# Reshaping a minibinder for pyridoxamine 5'-phosphate oxidase

Our target is pyridoxamine 5'-phosphate oxidase from unclassified Deltaproteobacteria.

Target sequence: MDLRTYFEENQGHGVLSTANDKGEVGIAMFAKPHVMDDGTVAFIMQHKLTHANLQTNPHAAYLFIEAEPEGGKKWAGKRLILRMKGEEEDTERLYAMRRHARDPGDKVRFLVFFEVMKVLPLTGTGEEG

Starting binder: SKYEKMSRAELIAVLVEMSGQLYAAGVDDWQVDMDENTTKEDLIRSVFELLRDYGEDLDPDFQ

Here is the predicted structure of the unmutated complex.
């Protein structure tokens, strides 16, 4: 199952981790990424700690935990190892991509693009005790 | 507000519940940032920001 279909078909909880250029880490609860046609992923974000960290350190990881794992598993999900490739500020494309129609007020948004370096399962081989 | 009486753990639980509702509603431009310096007041601010920006997608009991 490709990443776009995976995130379209699965509900759960997501956390994006970043760090500044001193290695000081931050985490954020985040919605699902948008998976682009070329296989990169994009997040819509405001200028908060995560975005500030990415200005000096392109490395990130996204942890996704499925709400309803298949096959009676207790835990399932994915870890994406990411590297920022670029961004757009407050563009018409950003607002056309949103999965909801609501206007978020006057806050500036960024569409931040990441190369997906690795896709790992949430847990090892997937068999859980 | 009722949030000022909550512990840090209770506020995080509220944010987790809110995140699940926003995720199910398909909202994709929300975030809640944290680090080792995040205070209880920061967590309360995050709750109110989500209510201000996405309150129609959230359980009205959060108001």
């Amino acid at each position: 199952m490709d990443l776009r279909t995976y995130f379209e078909e699965n509900q759960g909880h997501g956390v994006l981790s970043t760090a500044n250029d001193k290695g000081e880490v931050g985490i954020a609860m985040f919605a699902k990424p948008h998976v682009m046609d070329d296989g990169t992923v994009a997040f819509i974000m405001q200028h908060k700690l995560t975005h500030a960290n990415l200005q000096t350190n392109p490395h990130a990881a996204y942890l996704f935990i499925e709400a309803e794992p298949e096959g009676g598993k207790k835990w399932a999900g994915k870890r994406l190892i990411l590297r920022m490739k670029g961004e757009e500020e407050d563009t018409e494309r950003l607002y056309a991509m949103r999965r909801h129609a609501r206007d978020p007020g006057d806050k500036v948004r960024f569409l931040v693009f990441f190369e997906v370096m690795k896709v790992l399962p949430l847990t090892g081989t997937g068999e859980e005790g | 507000s009722k949030y000022e009486k909550m512990s840090r753990a209770e506020l995080i639980a509220v944010l987790v519940e809110m995140s699940g509702q926003l995720y199910a509603a398909g909202v994709d431009d929300w975030q809640v940032d944290m680090d080792e310096n995040t205070t209880k007041e920061d967590l309360i601010r995050s709750v109110f920001e989500l209510l201000r920006d996405y309150g129609e997608d959230l359980d009205p009991d959060f108001q």

Every structure and binding effect we discuss is computed, and none has been measured.

## Serine 19 to threonine, aspartate 33 to glutamate

Predicted affinity is lower than at the start. On the binder's first helix, Ser19 hydrogen-bonds to target His13, which the branched threonine only grazes. On the binder's strand, the longer Glu33 keeps aspartate's hydrogen bonds to target Thr50. Binder Leu15 also loses its packing against target Met29. We keep the start as our working design.

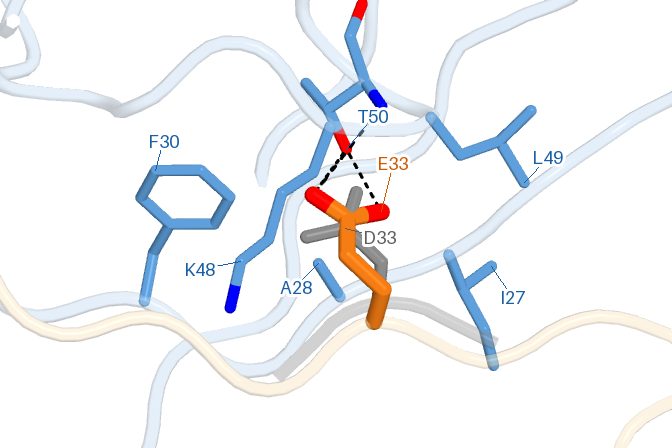
Aspartate 33 to glutamate near target Lys48, Leu49 and Thr50, with the old side chain gray, the new one orange and target residues blue. Dashes in these pictures mark polar contacts in a single prediction; some don't hold up in repeat predictions, and the text doesn't count them.

## Aspartate 33 to glutamate, glutamate 56 to proline

This variant is inferior by the score. Binder Glu33 holds target Thr50 but leaves target Ala28. In the binder's second helix, Pro56 still touches target Arg102 but cannot make glutamate's salt bridge, which may be part of the cost.

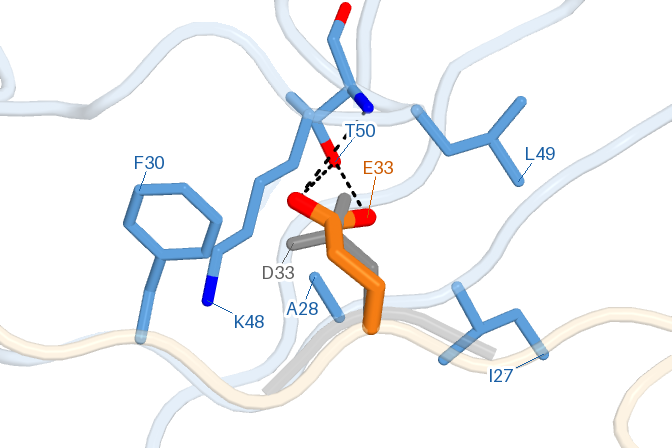
Aspartate 33 to glutamate, beside target Ala28 and Thr50.

## Glycine 20 to isoleucine, aspartate 33 to glutamate

Here we expect a much weaker binder. Binder position 20 only brushes target His13 before and after, and Glu33 again gives up target Ala28. Perhaps isoleucine crowds the first helix, but the contacts don't explain so large a drop.

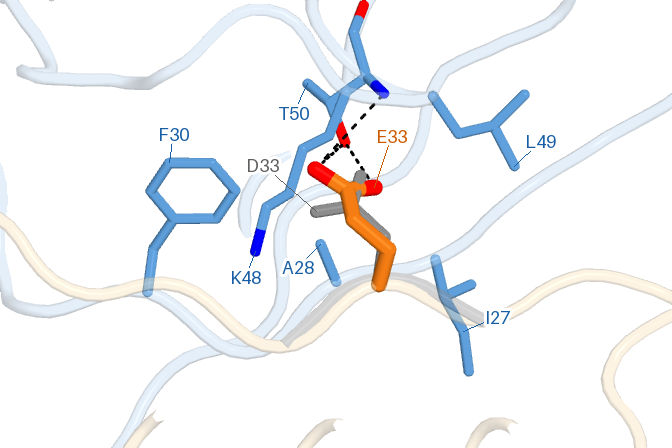
Aspartate 33 to glutamate, among target Ala28, Lys48 and Thr50.

## Tyrosine 23 to phenylalanine, glycine 26 to alanine, arginine 52 to glutamate, glutamate 56 to aspartate

Together, these swaps lower predicted affinity. Binder Phe23 keeps most of tyrosine's packing but loses target Gln11, and loop position 26 stays marginal. Binder Glu52 removes a positive charge near target Lys107 without finding a partner. The shorter Asp56 loses the salt bridge to target Arg102, suggesting that reach matters there.

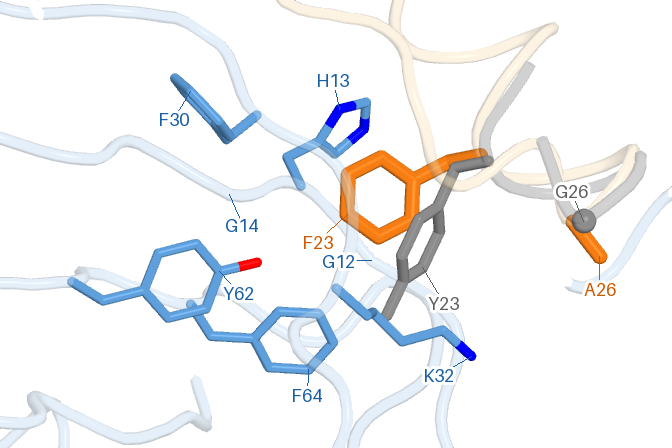
Tyrosine 23 to phenylalanine and glycine 26 to alanine, with target Gly12, Lys32 and Phe64.

## Valine 16 to histidine, glutamine 31 to isoleucine

By the score, this pair is far inferior. The variant cannot be placed reliably, so we reason from the old contacts. Binder Val16 hardly meets the target, whereas loop residue Gln31 lies against target Phe30, Met45 and Lys48 and hydrogen-bonds to the backbone of Gln46. An isoleucine side chain cannot supply that bond.

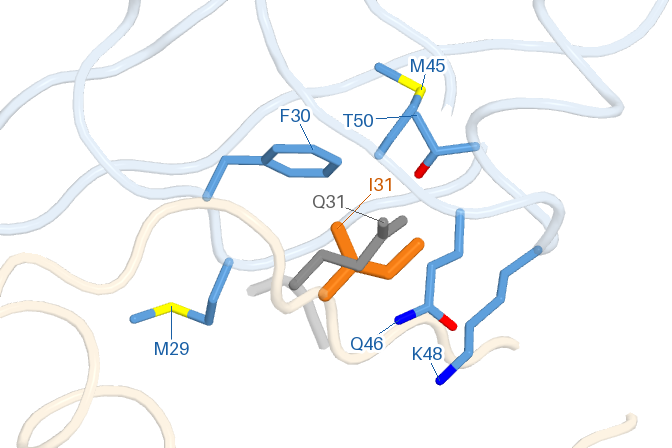
Glutamine 31 to isoleucine, near target Phe30, Met45 and Gln46.

## Aspartate 28 to glutamate, glutamate 56 to lysine

Predicted affinity is much lower. In the binder's loop, Asp28 hydrogen-bonds to target His34, rests against Arg98, and holds Arg99 by both charge and a hydrogen bond. Glutamate merely touches His34. Meanwhile, binder Lys56 reverses a charge and loses target Arg102. Both swaps plausibly loosen the grip on this arginine-rich target loop.

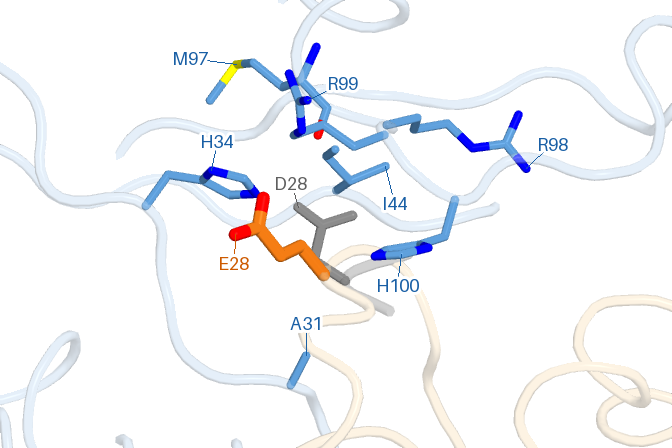
Aspartate 28 to glutamate, with target His34, Arg98 and Arg99.

## Alanine 24 to isoleucine, valine 32 to glutamate, aspartate 35 to glutamate, tyrosine 54 to phenylalanine

This is expected to be a far weaker binder, and its position is uncertain. In the working design, Ala24 and Tyr54 are peripheral, Asp35 touches target Leu49, and Val32 pairs backbones with target Met29 while packing against it. A charge beside that greasy methionine is a likely culprit, though we cannot separate the four swaps.

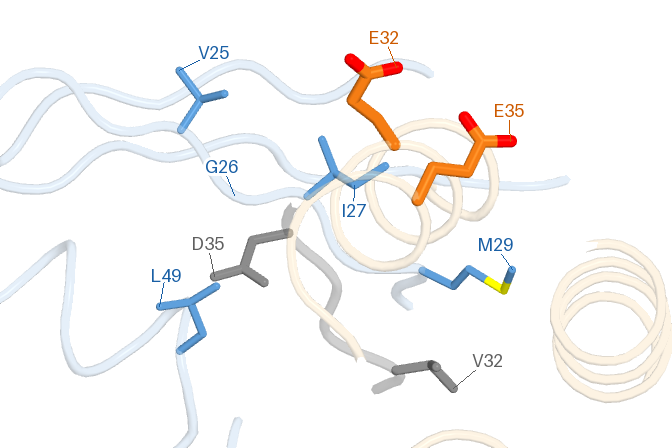
Valine 32 to glutamate and aspartate 35 to glutamate, laid onto the working design's pose near target Ile27, Met29 and Leu49.

## Aspartate 33 to phenylalanine, methionine 34 to isoleucine

The variant is far inferior by the score, and no trustworthy complex emerges. Phenylalanine cannot reproduce binder Asp33's side-chain hydrogen bonds to target Thr50. Next door, a branched isoleucine may fit poorly where binder Met34 pairs with target Ile27.

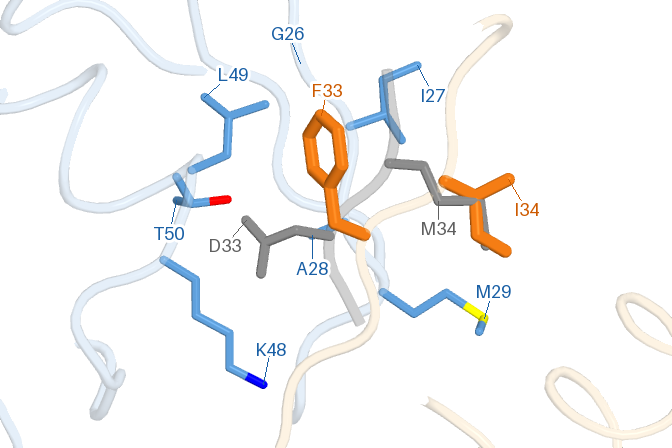
Aspartate 33 to phenylalanine and methionine 34 to isoleucine, by target Ile27, Leu49 and Thr50.

## Leucine 15 to valine, aspartate 33 to asparagine

We get a much lower predicted affinity, again without a dependable structure. Valine shortens a binder helix residue that reaches target Met29, and asparagine removes a negative charge beside target Lys48. Either could matter.

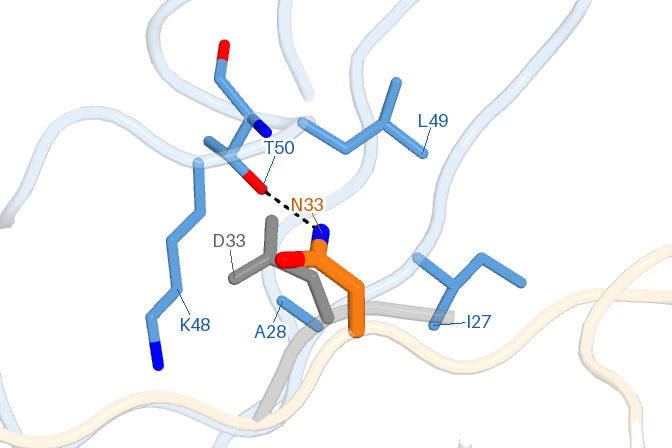
Aspartate 33 to asparagine, near target Lys48 and Thr50.

## Methionine 34 to leucine, aspartate 57 to glutamine

The prediction is a much weaker binder. Binder Leu34 preserves the backbone pairing and packing with target Ile27. The visible loss is at target Arg102, where binder Gln57 drops aspartate's salt bridge and Glu56 stops packing. Still, we cannot pin the result on one swap.

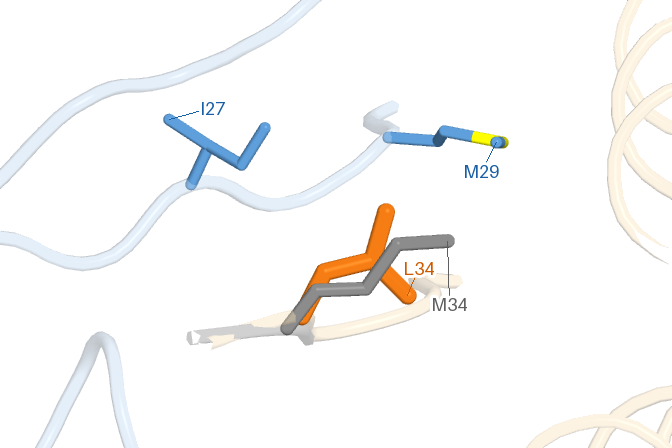
Methionine 34 to leucine, with target Ile27 and Met29.

## Valine 16 to proline, aspartate 28 to serine

Predicted affinity comes out far lower. Binder Ser28 keeps a hydrogen bond to the backbone of target Arg99, but loses the salt bridge and the bond to target His34. Binder Pro16 stays peripheral and may strain its helix. Binder Tyr23 gains hydrogen bonds to the target backbone, apparently without compensating. Our working design is still the start.

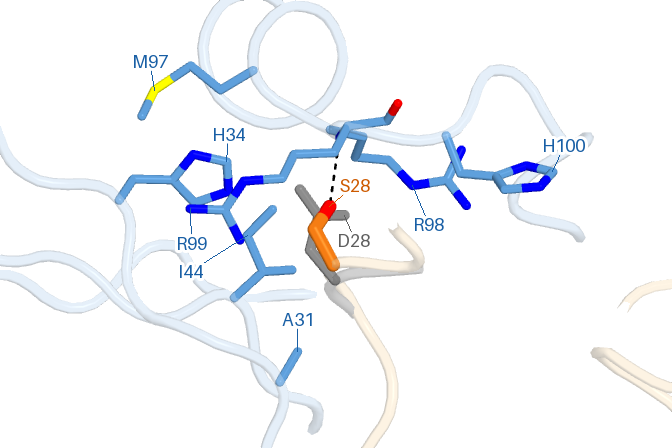
Aspartate 28 to serine, beside target His34, Arg98 and Arg99.

## Arginine 8 to lysine, tyrosine 23 to glutamate

This variant is superior by the score. On the binder's first helix, Tyr23 spreads across target Gln11, Gly12, Ala31, Lys32 and Phe64. Glutamate trades that broad contact for packing and a salt bridge with Lys32. Binder position 8 has no lasting target contact either way, so the charge pair is the likelier explanation, though it isn't tested alone. Both swaps enter the working design.

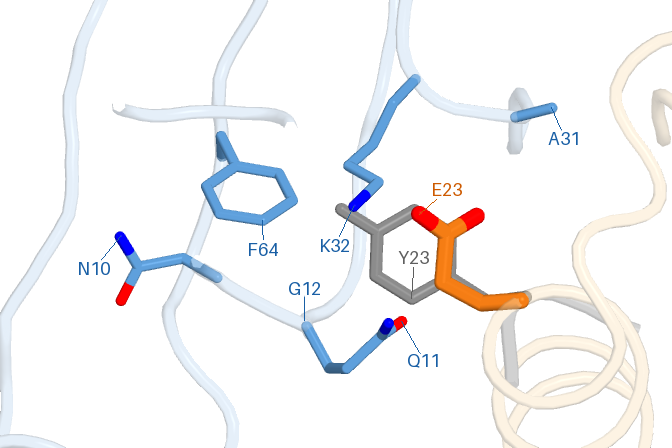
Tyrosine 23 to glutamate, among target Gln11, Lys32 and Phe64.

## Leucine 15 to phenylalanine, glutamate 23 to alanine, valine 27 to alanine, methionine 34 to histidine

We expect this one to bind much more weakly. Binder Phe15 still meets target Met29, and binder Ala27 touches target His100. But Ala23 forfeits the salt bridge to target Lys32, and the more polar His34 packs against target Ile27 instead of Met29. Those changes may add up.

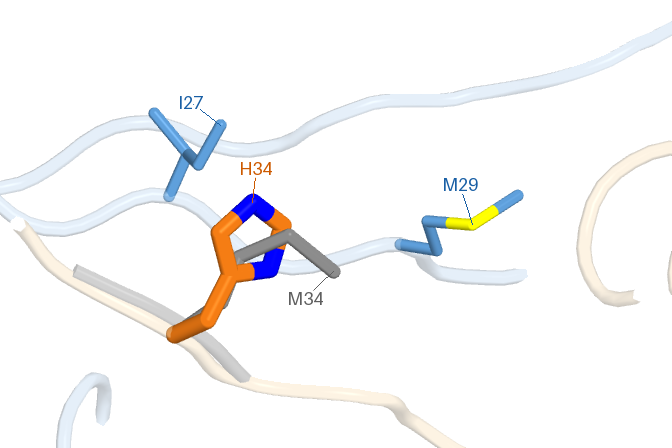
Methionine 34 to histidine, next to target Ile27 and Met29.

## Valine 16 to tryptophan, aspartate 33 to glutamate

Predicted affinity is higher. Where binder Val16 only skims the surface, tryptophan covers target His13, Val15, Met29 and Ile65, with a backbone hydrogen bond to His13. Binder Ser19 loses its own bond to that histidine, while Glu33 retains target Thr50.

Remember that Glu33 appears in three earlier losing variants. That points to the large ring on a mostly hydrophobic patch as the probable benefit, without proving it. We carry both swaps forward.

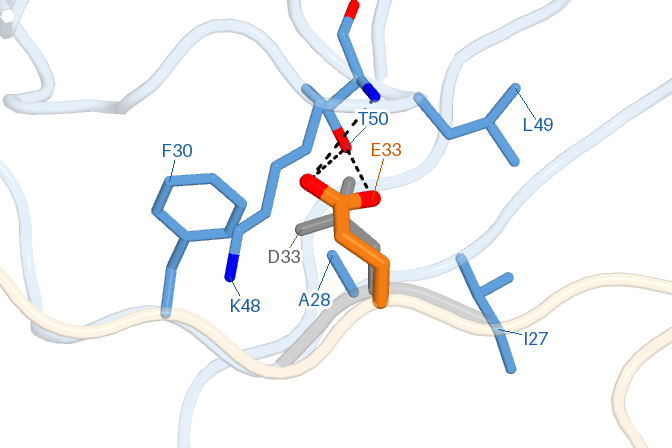
Aspartate 33 to glutamate, facing target Lys48, Leu49 and Thr50.

## Tryptophan 16 to valine, glutamate 33 to aspartate, glutamate 56 to proline, aspartate 57 to tyrosine

Against the new working design, this is inferior by the score. Binder Asp33 regains target Ala28, but Val16 abandons tryptophan's broad packing, and positions 56 and 57 both lose their salt bridges to target Arg102. Either loss could account for the decline, and we keep none of these swaps.

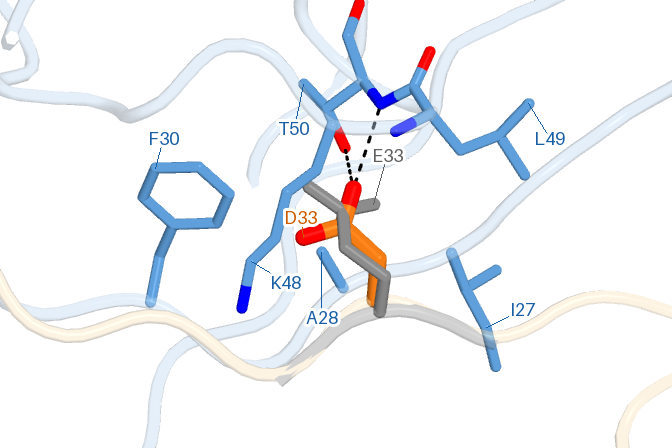
Glutamate 33 to aspartate, with target Ala28, Leu49 and Thr50.

## Serine 19 to threonine, tryptophan 30 to arginine, aspartate 35 to asparagine, aspartate 57 to tyrosine

This variant is expected to be a stronger binder. Binder Thr19 and Asn35 maintain contact with target Met29 and Leu49, respectively. In the binder's loop, Arg30 keeps target Ala31 but releases Met29 and Phe30, while neighboring Asp29 gains a hydrogen bond to target His100. Binder Tyr57 replaces a salt bridge to target Arg102 with packing, which suits an aromatic ring beside arginine.

Notice that binder Glu23 also loses its salt bridge, so the contacts offer no simple explanation. All four swaps join the working design.

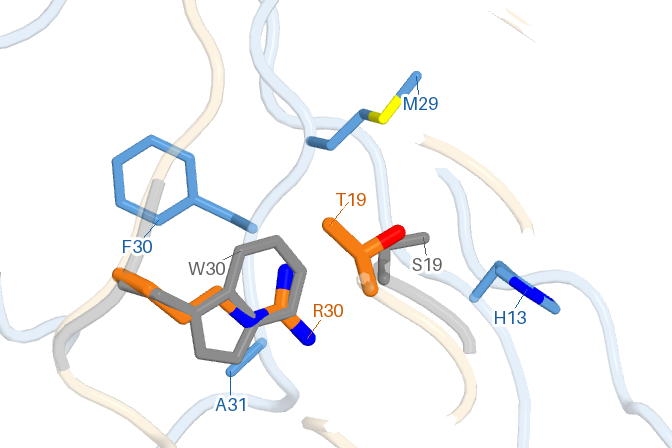
Tryptophan 30 to arginine and serine 19 to threonine, near target His13, Met29, Phe30 and Ala31.

## Glutamate 23 to aspartate, arginine 52 to valine

Predicted affinity is essentially unchanged. The shorter binder Asp23 keeps target Ala31 but loses Lys32. Binder Val52 preserves a backbone hydrogen bond to target Arg102 and removes a like charge near target Lys107. The effects may cancel, and the working design stays as it is.

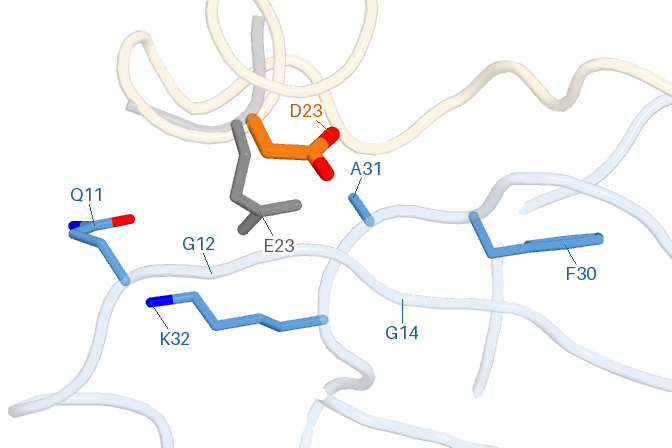
Glutamate 23 to aspartate, beside target Ala31 and Lys32.

## What this target wants from a binder

Our best design carries Lys8, Trp16, Thr19, Glu23, Arg30, Glu33, Asn35 and Tyr57, and its predicted affinity is far higher than the start's.

Final binder: SKYEKMSKAELIAVLWEMTGQLEAAGVDDRQVEMNENTTKEDLIRSVFELLRDYGEYLDPDFQ

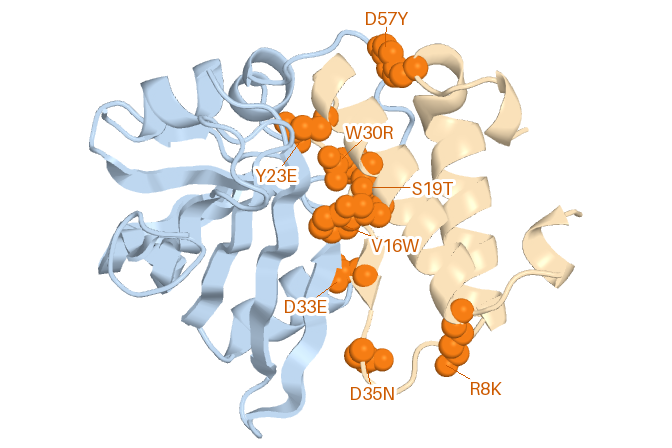
The whole final complex, with the target pale blue, the binder pale orange and side chains that differ from the start as orange spheres.

So what do the predictions favor? At the center, they favor a binder strand whose nonpolar Val32 and Met34 pair with target Met29 and Ile27, with an acid at 33 bonding to target Thr50. On the first helix, they favor Leu15 and a large aromatic at 16 over the patch around target Met29, plus glutamate at 23 near target Lys32.

The target's arginine-rich loop appears to want acids: binder Asp28, Asp29 and Glu56 all stay, while position 57 can take tyrosine when Glu56 remains. Binder Gln31 adds a polar link to the target backbone.

Because the swaps always come in groups, our cautions are inferences. The predictions argue against proline in the helices, bulk at binder position 20, charge at 32, and replacing Asp28, Gln31 or Glu56. They also argue against removing the acid at 33, even for something as similar as asparagine.